The target is a DUF6869 domain-containing protein from Bradyrhizobium zhanjiangense.

Target sequence: MGPTNDTGLLEPRRDRVDRILEILKIEANPVLLSLLAAGPLEDVISAGTIDRIEREARVNERFRDLLGGVWYYRAPDDVRTRLDALIGESRW

Starting minibinder: MTLEEYVDILFEDSPEEKAKFKKRLKDPNFPKKVKLRLEPAKIDDPDERNRYANAAEFVERNGSISEEDAEEFQLTPEQFKKLMEIAKQ

All structures and binding changes here were predicted by computer, and none was measured in the lab.

Introducing Glu57→Phe into the starting binder, the initial reference, gave a decline in predicted binding. In helix 4, Glu57 had rested against the target's Trp71 and Tyr73 while forming a salt bridge with its Arg91. Phenylalanine kept the aromatic contacts but could not pair with arginine, and binder Glu60 lost its hydrogen bond to target Tyr73. The charge probably mattered more than extra hydrophobic surface, and Glu57 stayed.

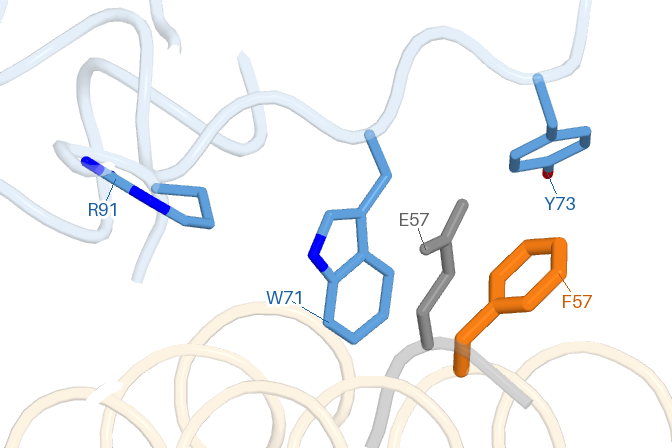
Glu57→Phe beside Trp71, Tyr73 and Arg91, with the old side chain gray, the new one orange and target residues blue. Dashes in these pictures mark polar contacts in a single prediction; some don't hold up in repeat predictions, and the text doesn't count them.

Given Phe11→Gln and Glu57→Tyr together, predicted binding dropped sharply. Phe11, in a binder loop, had lain against target Arg16, and tyrosine, like phenylalanine, removed the charge at position 57. The complex could not be modelled with confidence, so the new contacts and each substitution's share of the loss were unknown. Neither was kept.

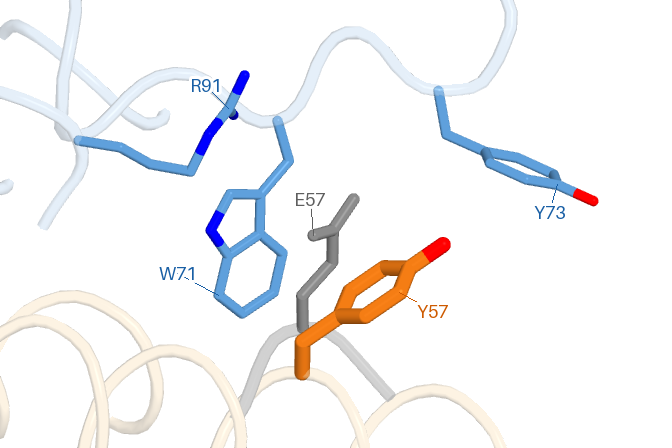
Glu57→Tyr with target Trp71, Tyr73 and Arg91.

With Tyr6→Arg, the binder was predicted to bind about as strongly as the reference. In helix 1, Tyr6 had covered the target's hydrophobic Ile23, Leu32 and Leu36. Arginine retained Leu32 and formed a salt bridge with target Glu27, which may have offset the lost packing. The reference was unchanged.

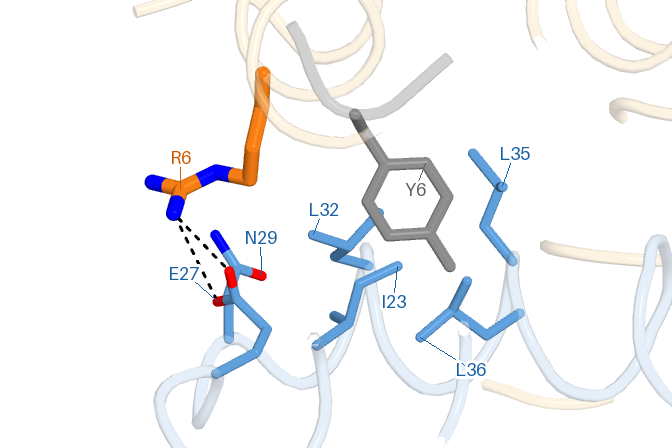
Tyr6→Arg among target Ile23, Glu27, Leu32 and Leu36.

The Ala56→Ile substitution greatly decreased predicted affinity and was discarded. Ala56, in helix 4, had sat against target Trp71. No reliable placement emerged for the variant, but a larger, branched side chain plausibly did not fit where a methyl group already reached the ring.

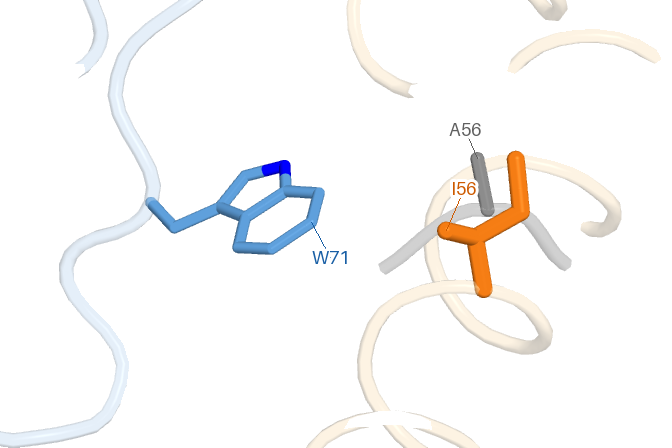
Ala56→Ile next to target Trp71.

Under Glu60→Tyr, predicted affinity hardly moved. Glu60, also in helix 4, had touched target Trp71 and Tyr73 and hydrogen-bonded to the latter, but lay near the like charge of target Glu42. Tyrosine kept only the Trp71 contact. Relief of repulsion may have balanced the lost bond, and the reference kept Glu60.

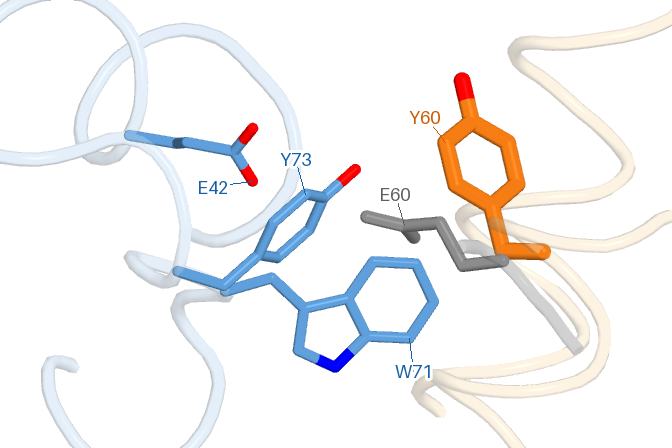
Glu60→Tyr with target Glu42, Trp71 and Tyr73.

The Arg37→Ile variant was predicted to bind the target better. From helix 3, Arg37 had contacted the target's Ala38, Trp71 and Trp92, with a salt bridge to its Glu42 and a hydrogen bond to its Gly69 backbone. Isoleucine gave up both polar links but kept the packing and also touched Gly69. A compact hydrophobic group apparently suited this tryptophan-lined site better than a flexible, charged one, which is costly to shield from water. This design became the reference.

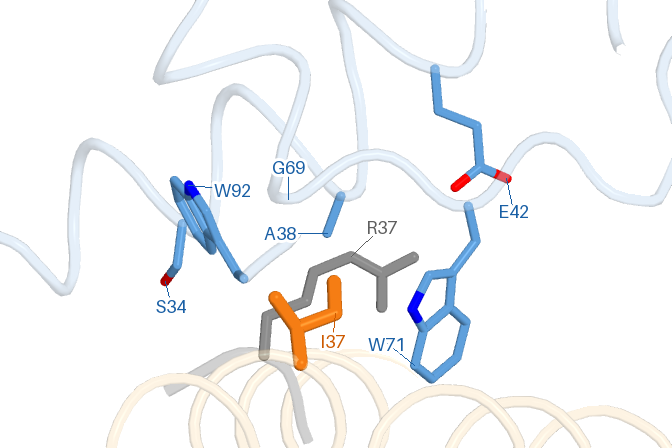
Arg37→Ile among target Ala38, Glu42, Gly69, Trp71 and Trp92.

Introducing Glu17→Gln lowered predicted binding. In helix 2, Glu17 had formed a salt bridge with target Arg16, and glutamine made a hydrogen bond instead. Because the two side chains are nearly the same shape, the loss pointed to the value of the negative charge. Glu17 was retained.

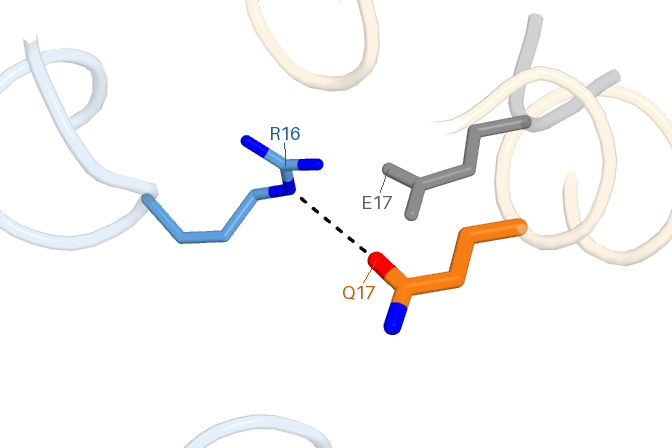
Glu17→Gln facing target Arg16.

Given Leu10→Ile and Phe30→Tyr, predicted binding fell. In helix 1, isoleucine kept leucine's contacts with target Ile23, Leu36 and Pro40 and spread toward its Arg19 and Ile20, but lost a backbone hydrogen bond to its Arg16. In helix 3, tyrosine preserved phenylalanine's packing on target Leu35, Ala38 and Gly39 and added hydrogen bonds to that backbone. Binder Tyr6, meanwhile, left target Leu32. The contacts did not clearly explain the decline, and both substitutions were dropped.

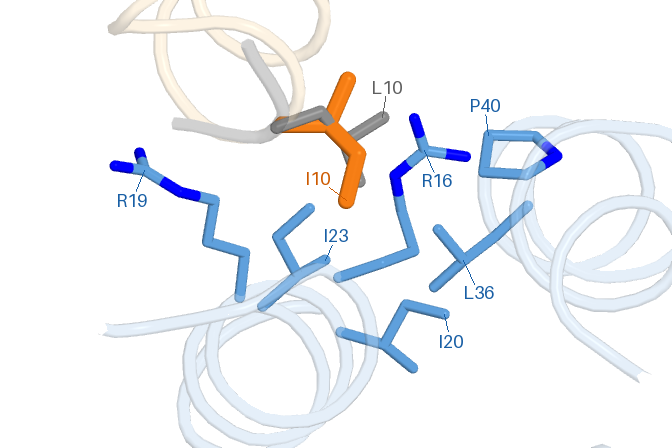
Leu10→Ile with target Arg16, Ile23, Leu36 and Pro40.

With Tyr6→Met and Glu12→Gly, the binder was predicted to bind more strongly than the reference. Methionine lost tyrosine's hydrogen bonds to the target backbone but packed against target Ile23, Leu32, Leu36 and now Leu35, as a flexible nonpolar chain readily can. In the following loop, glycine gave up salt bridges to target Arg14 and Arg19. Better packing or a freer loop could have been responsible, since neither substitution was tested alone. Both entered the reference.

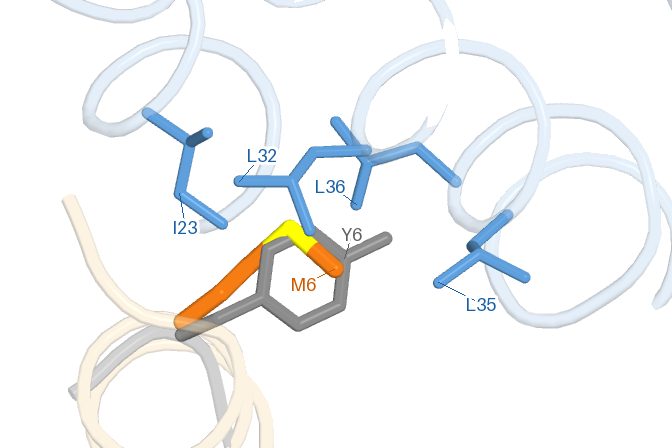
Tyr6→Met against target Ile23, Leu32, Leu35 and Leu36.

Together, Met1→His and Leu36→Val greatly decreased the binder's predicted affinity. At the N-terminus, histidine kept methionine's contacts with target Ile23 and Ile26, and traded packing on target Glu27 for an added hydrogen bond. In helix 3, the shorter valine still touched target Trp71, as leucine had. Farther off, binder Glu60 lost a salt bridge to target Arg74. These modest changes did not readily explain so large a loss, and the pair was set aside.

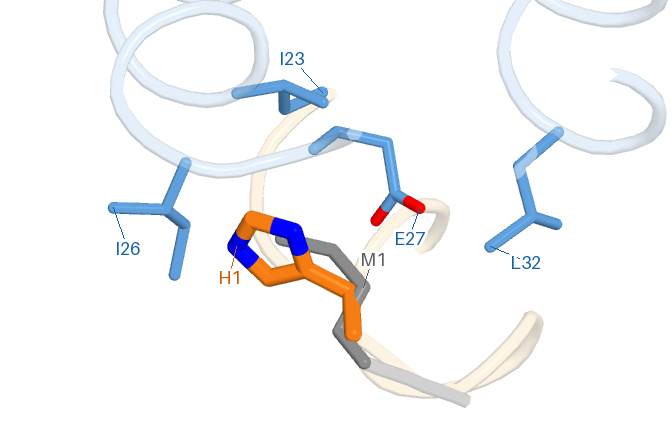
Met1→His near target Ile23, Ile26 and Glu27.

Under Lys20→Glu, predicted affinity stayed about level. Neither side chain at this helix 2 position made lasting contact with the target, which probably explains why reversing the charge mattered so little. The reference kept Lys20.

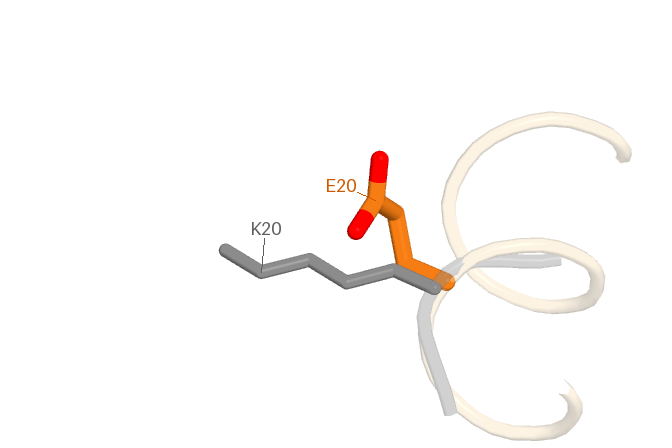
Lys20→Glu, with no target residue close enough to draw.

The Ala41→Thr variant bound the target better in the prediction and became the reference. Both residues, in helix 3, touched target Trp92, and the slightly larger threonine may have fitted the ring more closely. Binder Ala56 also regained contact with target Trp71, although binder Arg49 lost hydrogen bonds to the target backbone, so the cause was uncertain.

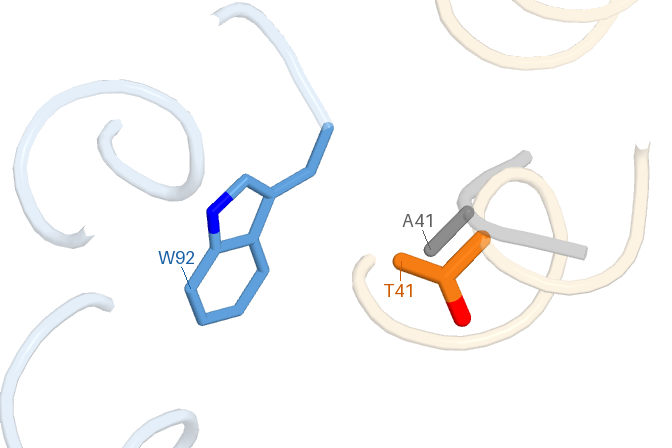
Ala41→Thr beside target Trp92.

Introducing Phe21→Gln brought a steep decline in predicted binding. From helix 2, Phe21 had packed against target Pro40, a favorable pairing of an aromatic ring with proline. Glutamine merely grazed target Asp43, and the salt bridge from binder Glu17 to target Arg16 disappeared. The ring seemed to help seat this helix, and it was kept.

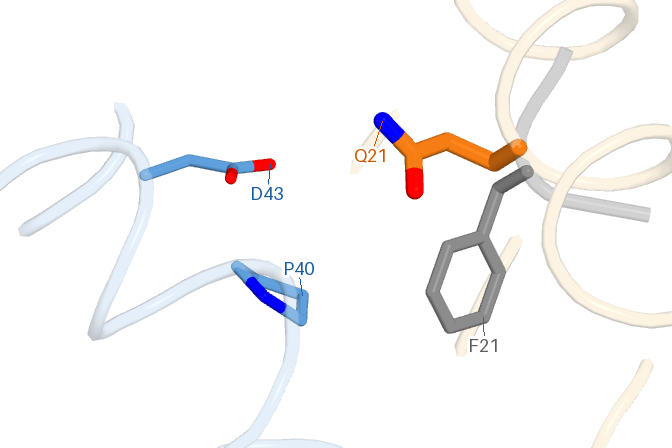
Phe21→Gln with target Pro40 and Asp43.

Given Arg49→Trp, predicted binding dropped heavily. Arg49, in helix 4, had lain against target Trp92, whereas tryptophan contacted target Val70, Trp71, Tyr72 and Arg91. Binder Thr41 lost Trp92 as well, and distant Met6 lost target Leu35 and Leu36. The bulky ring appeared to gain its contacts by shifting the whole interface, and Arg49 stayed.

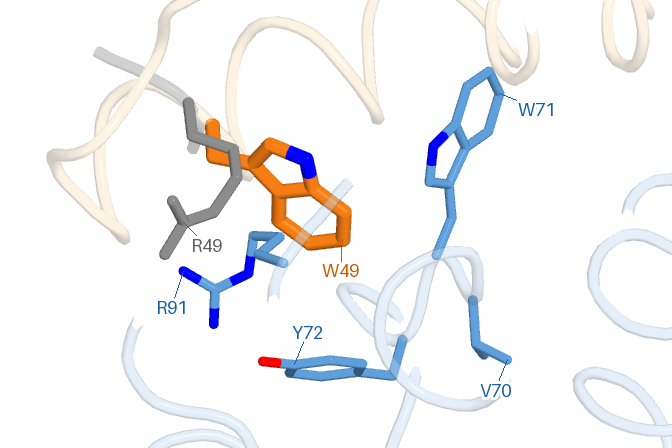
Arg49→Trp near target Val70, Trp71, Tyr72 and Arg91, with the old binder laid onto the new pose.

With Met1→Arg and Arg61→Glu, the binder was predicted to bind more weakly than the reference. Arginine at the N-terminus held none of methionine's contacts with target Ile23, Ile26 and Glu27. Glutamate in helix 4 still touched target Tyr73, as Arg61 had. The detached terminus was the more visible change, but the charge reversal could also have contributed. Neither was carried forward.

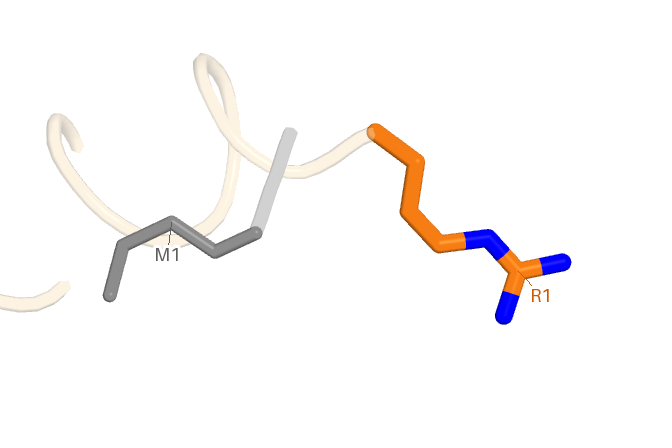
Met1→Arg, with the old binder laid onto the new pose and no target residue close enough to draw.

Combining Arg24→Glu with Glu60→Arg greatly decreased predicted affinity, and both were discarded. In helix 2, Arg24 had formed a salt bridge with target Asp43, while glutamate, presumably repelled, made no stable contact. Arginine at position 60 kept target Trp71 but lost the hydrogen bond to target Tyr73. Tyrosine had lost that bond without penalty, which cast suspicion on position 24, though a positive charge at 60 might also have hurt.

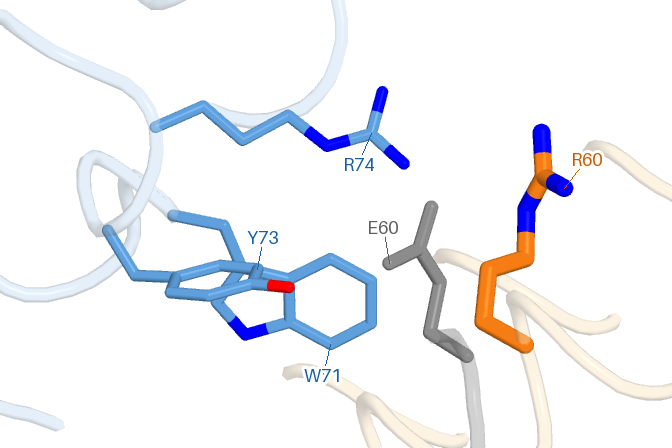
Glu60→Arg with target Trp71, Tyr73 and Arg74.

Under Lys33→Ala, predicted affinity moved far downward. From helix 3, Lys33 had packed against target Ala38 and Trp71, hydrogen-bonded to the Ala38 backbone and formed a salt bridge with target Glu42. Alanine retained only Trp71. Lysine's long nonpolar stem and charged tip apparently suited this mixed surface, and it remained in the reference.

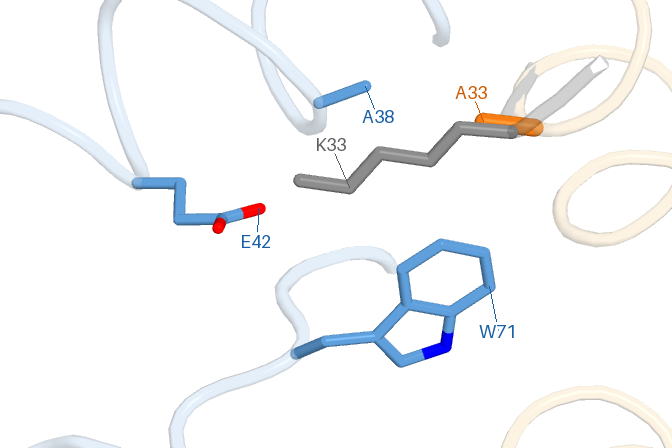
Lys33→Ala with target Ala38, Glu42 and Trp71.

The Arg61→Met variant was predicted to bind the target about as well as the reference, which it did not replace. Methionine lay against target Tyr73 just as arginine had, suggesting that this contact did not require a positive charge.

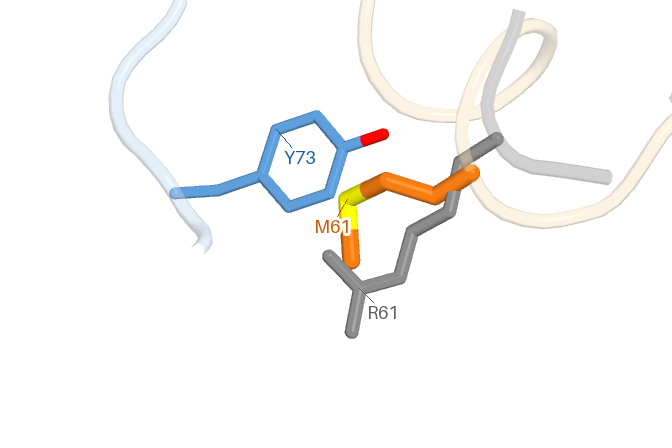
Arg61→Met beside target Tyr73.

Introducing Met6→Lys and Ala53→Lys produced a large decline in predicted binding. Lys6 left the target's Ile23 and leucine patch for a salt bridge with its Glu27, and binder Met1 lost much of its hold. In helix 4, Ala53 had only brushed target Arg91 and Trp92, whereas lysine packed against both and hydrogen-bonded to their backbone. Arginine had earlier been tolerated at position 6 while still touching target Leu32, so charge there was not a sufficient explanation. Complete loss of that packing, or crowding at position 53, might have been the cause. Neither substitution was kept.

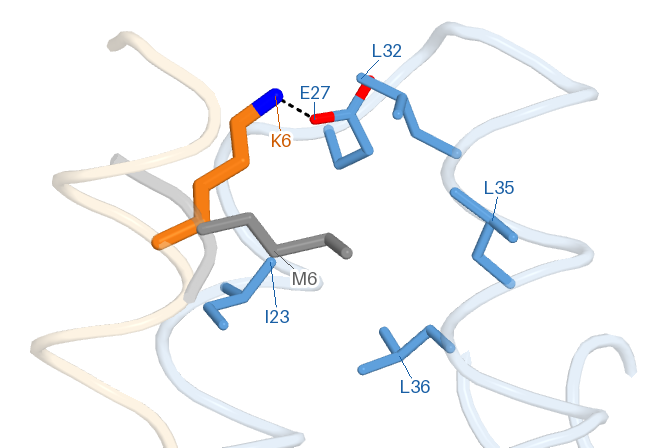
Met6→Lys with target Ile23, Glu27, Leu32, Leu35 and Leu36.

The best design overall carried Tyr6→Met, Glu12→Gly, Arg37→Ile and Ala41→Thr. It was predicted to bind far better than the starting binder, with a confidently modelled interface.

Final sequence: MTLEEMVDILFGDSPEEKAKFKKRLKDPNFPKKVKLILEPTKIDDPDERNRYANAAEFVERNGSISEEDAEEFQLTPEQFKKLMEIAKQ

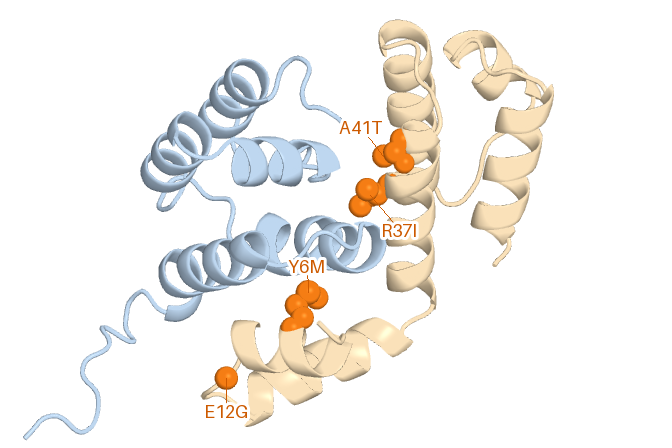
The final complex, with the target pale blue, the binder pale orange and side chains that differ from the start as orange spheres.

For this target, the predictions favored nonpolar coverage of two surfaces. The first, formed by target Ile23, Leu32, Leu35, Leu36 and Pro40, was met by binder Met1, Met6, Leu10, Phe21 and Phe30, with the clearest evidence for an aromatic ring at 21. The second, around target Trp71 and Trp92, favored a compact hydrophobic residue at binder position 37, threonine at 41 and a small side chain at 56.

Around these surfaces, the predictions favored complementary charges: binder Glu17 with target Arg16, Lys33 with target Glu42, Glu57 with target Arg91 and, less certainly, Arg24 with target Asp43. Binder positions 20, 60 and 61 each tolerated a substitution. The changes to avoid were removing those charge pairs, making position 21 polar, and adding bulk at 49 or 56, since new contacts did not by themselves improve predicted binding.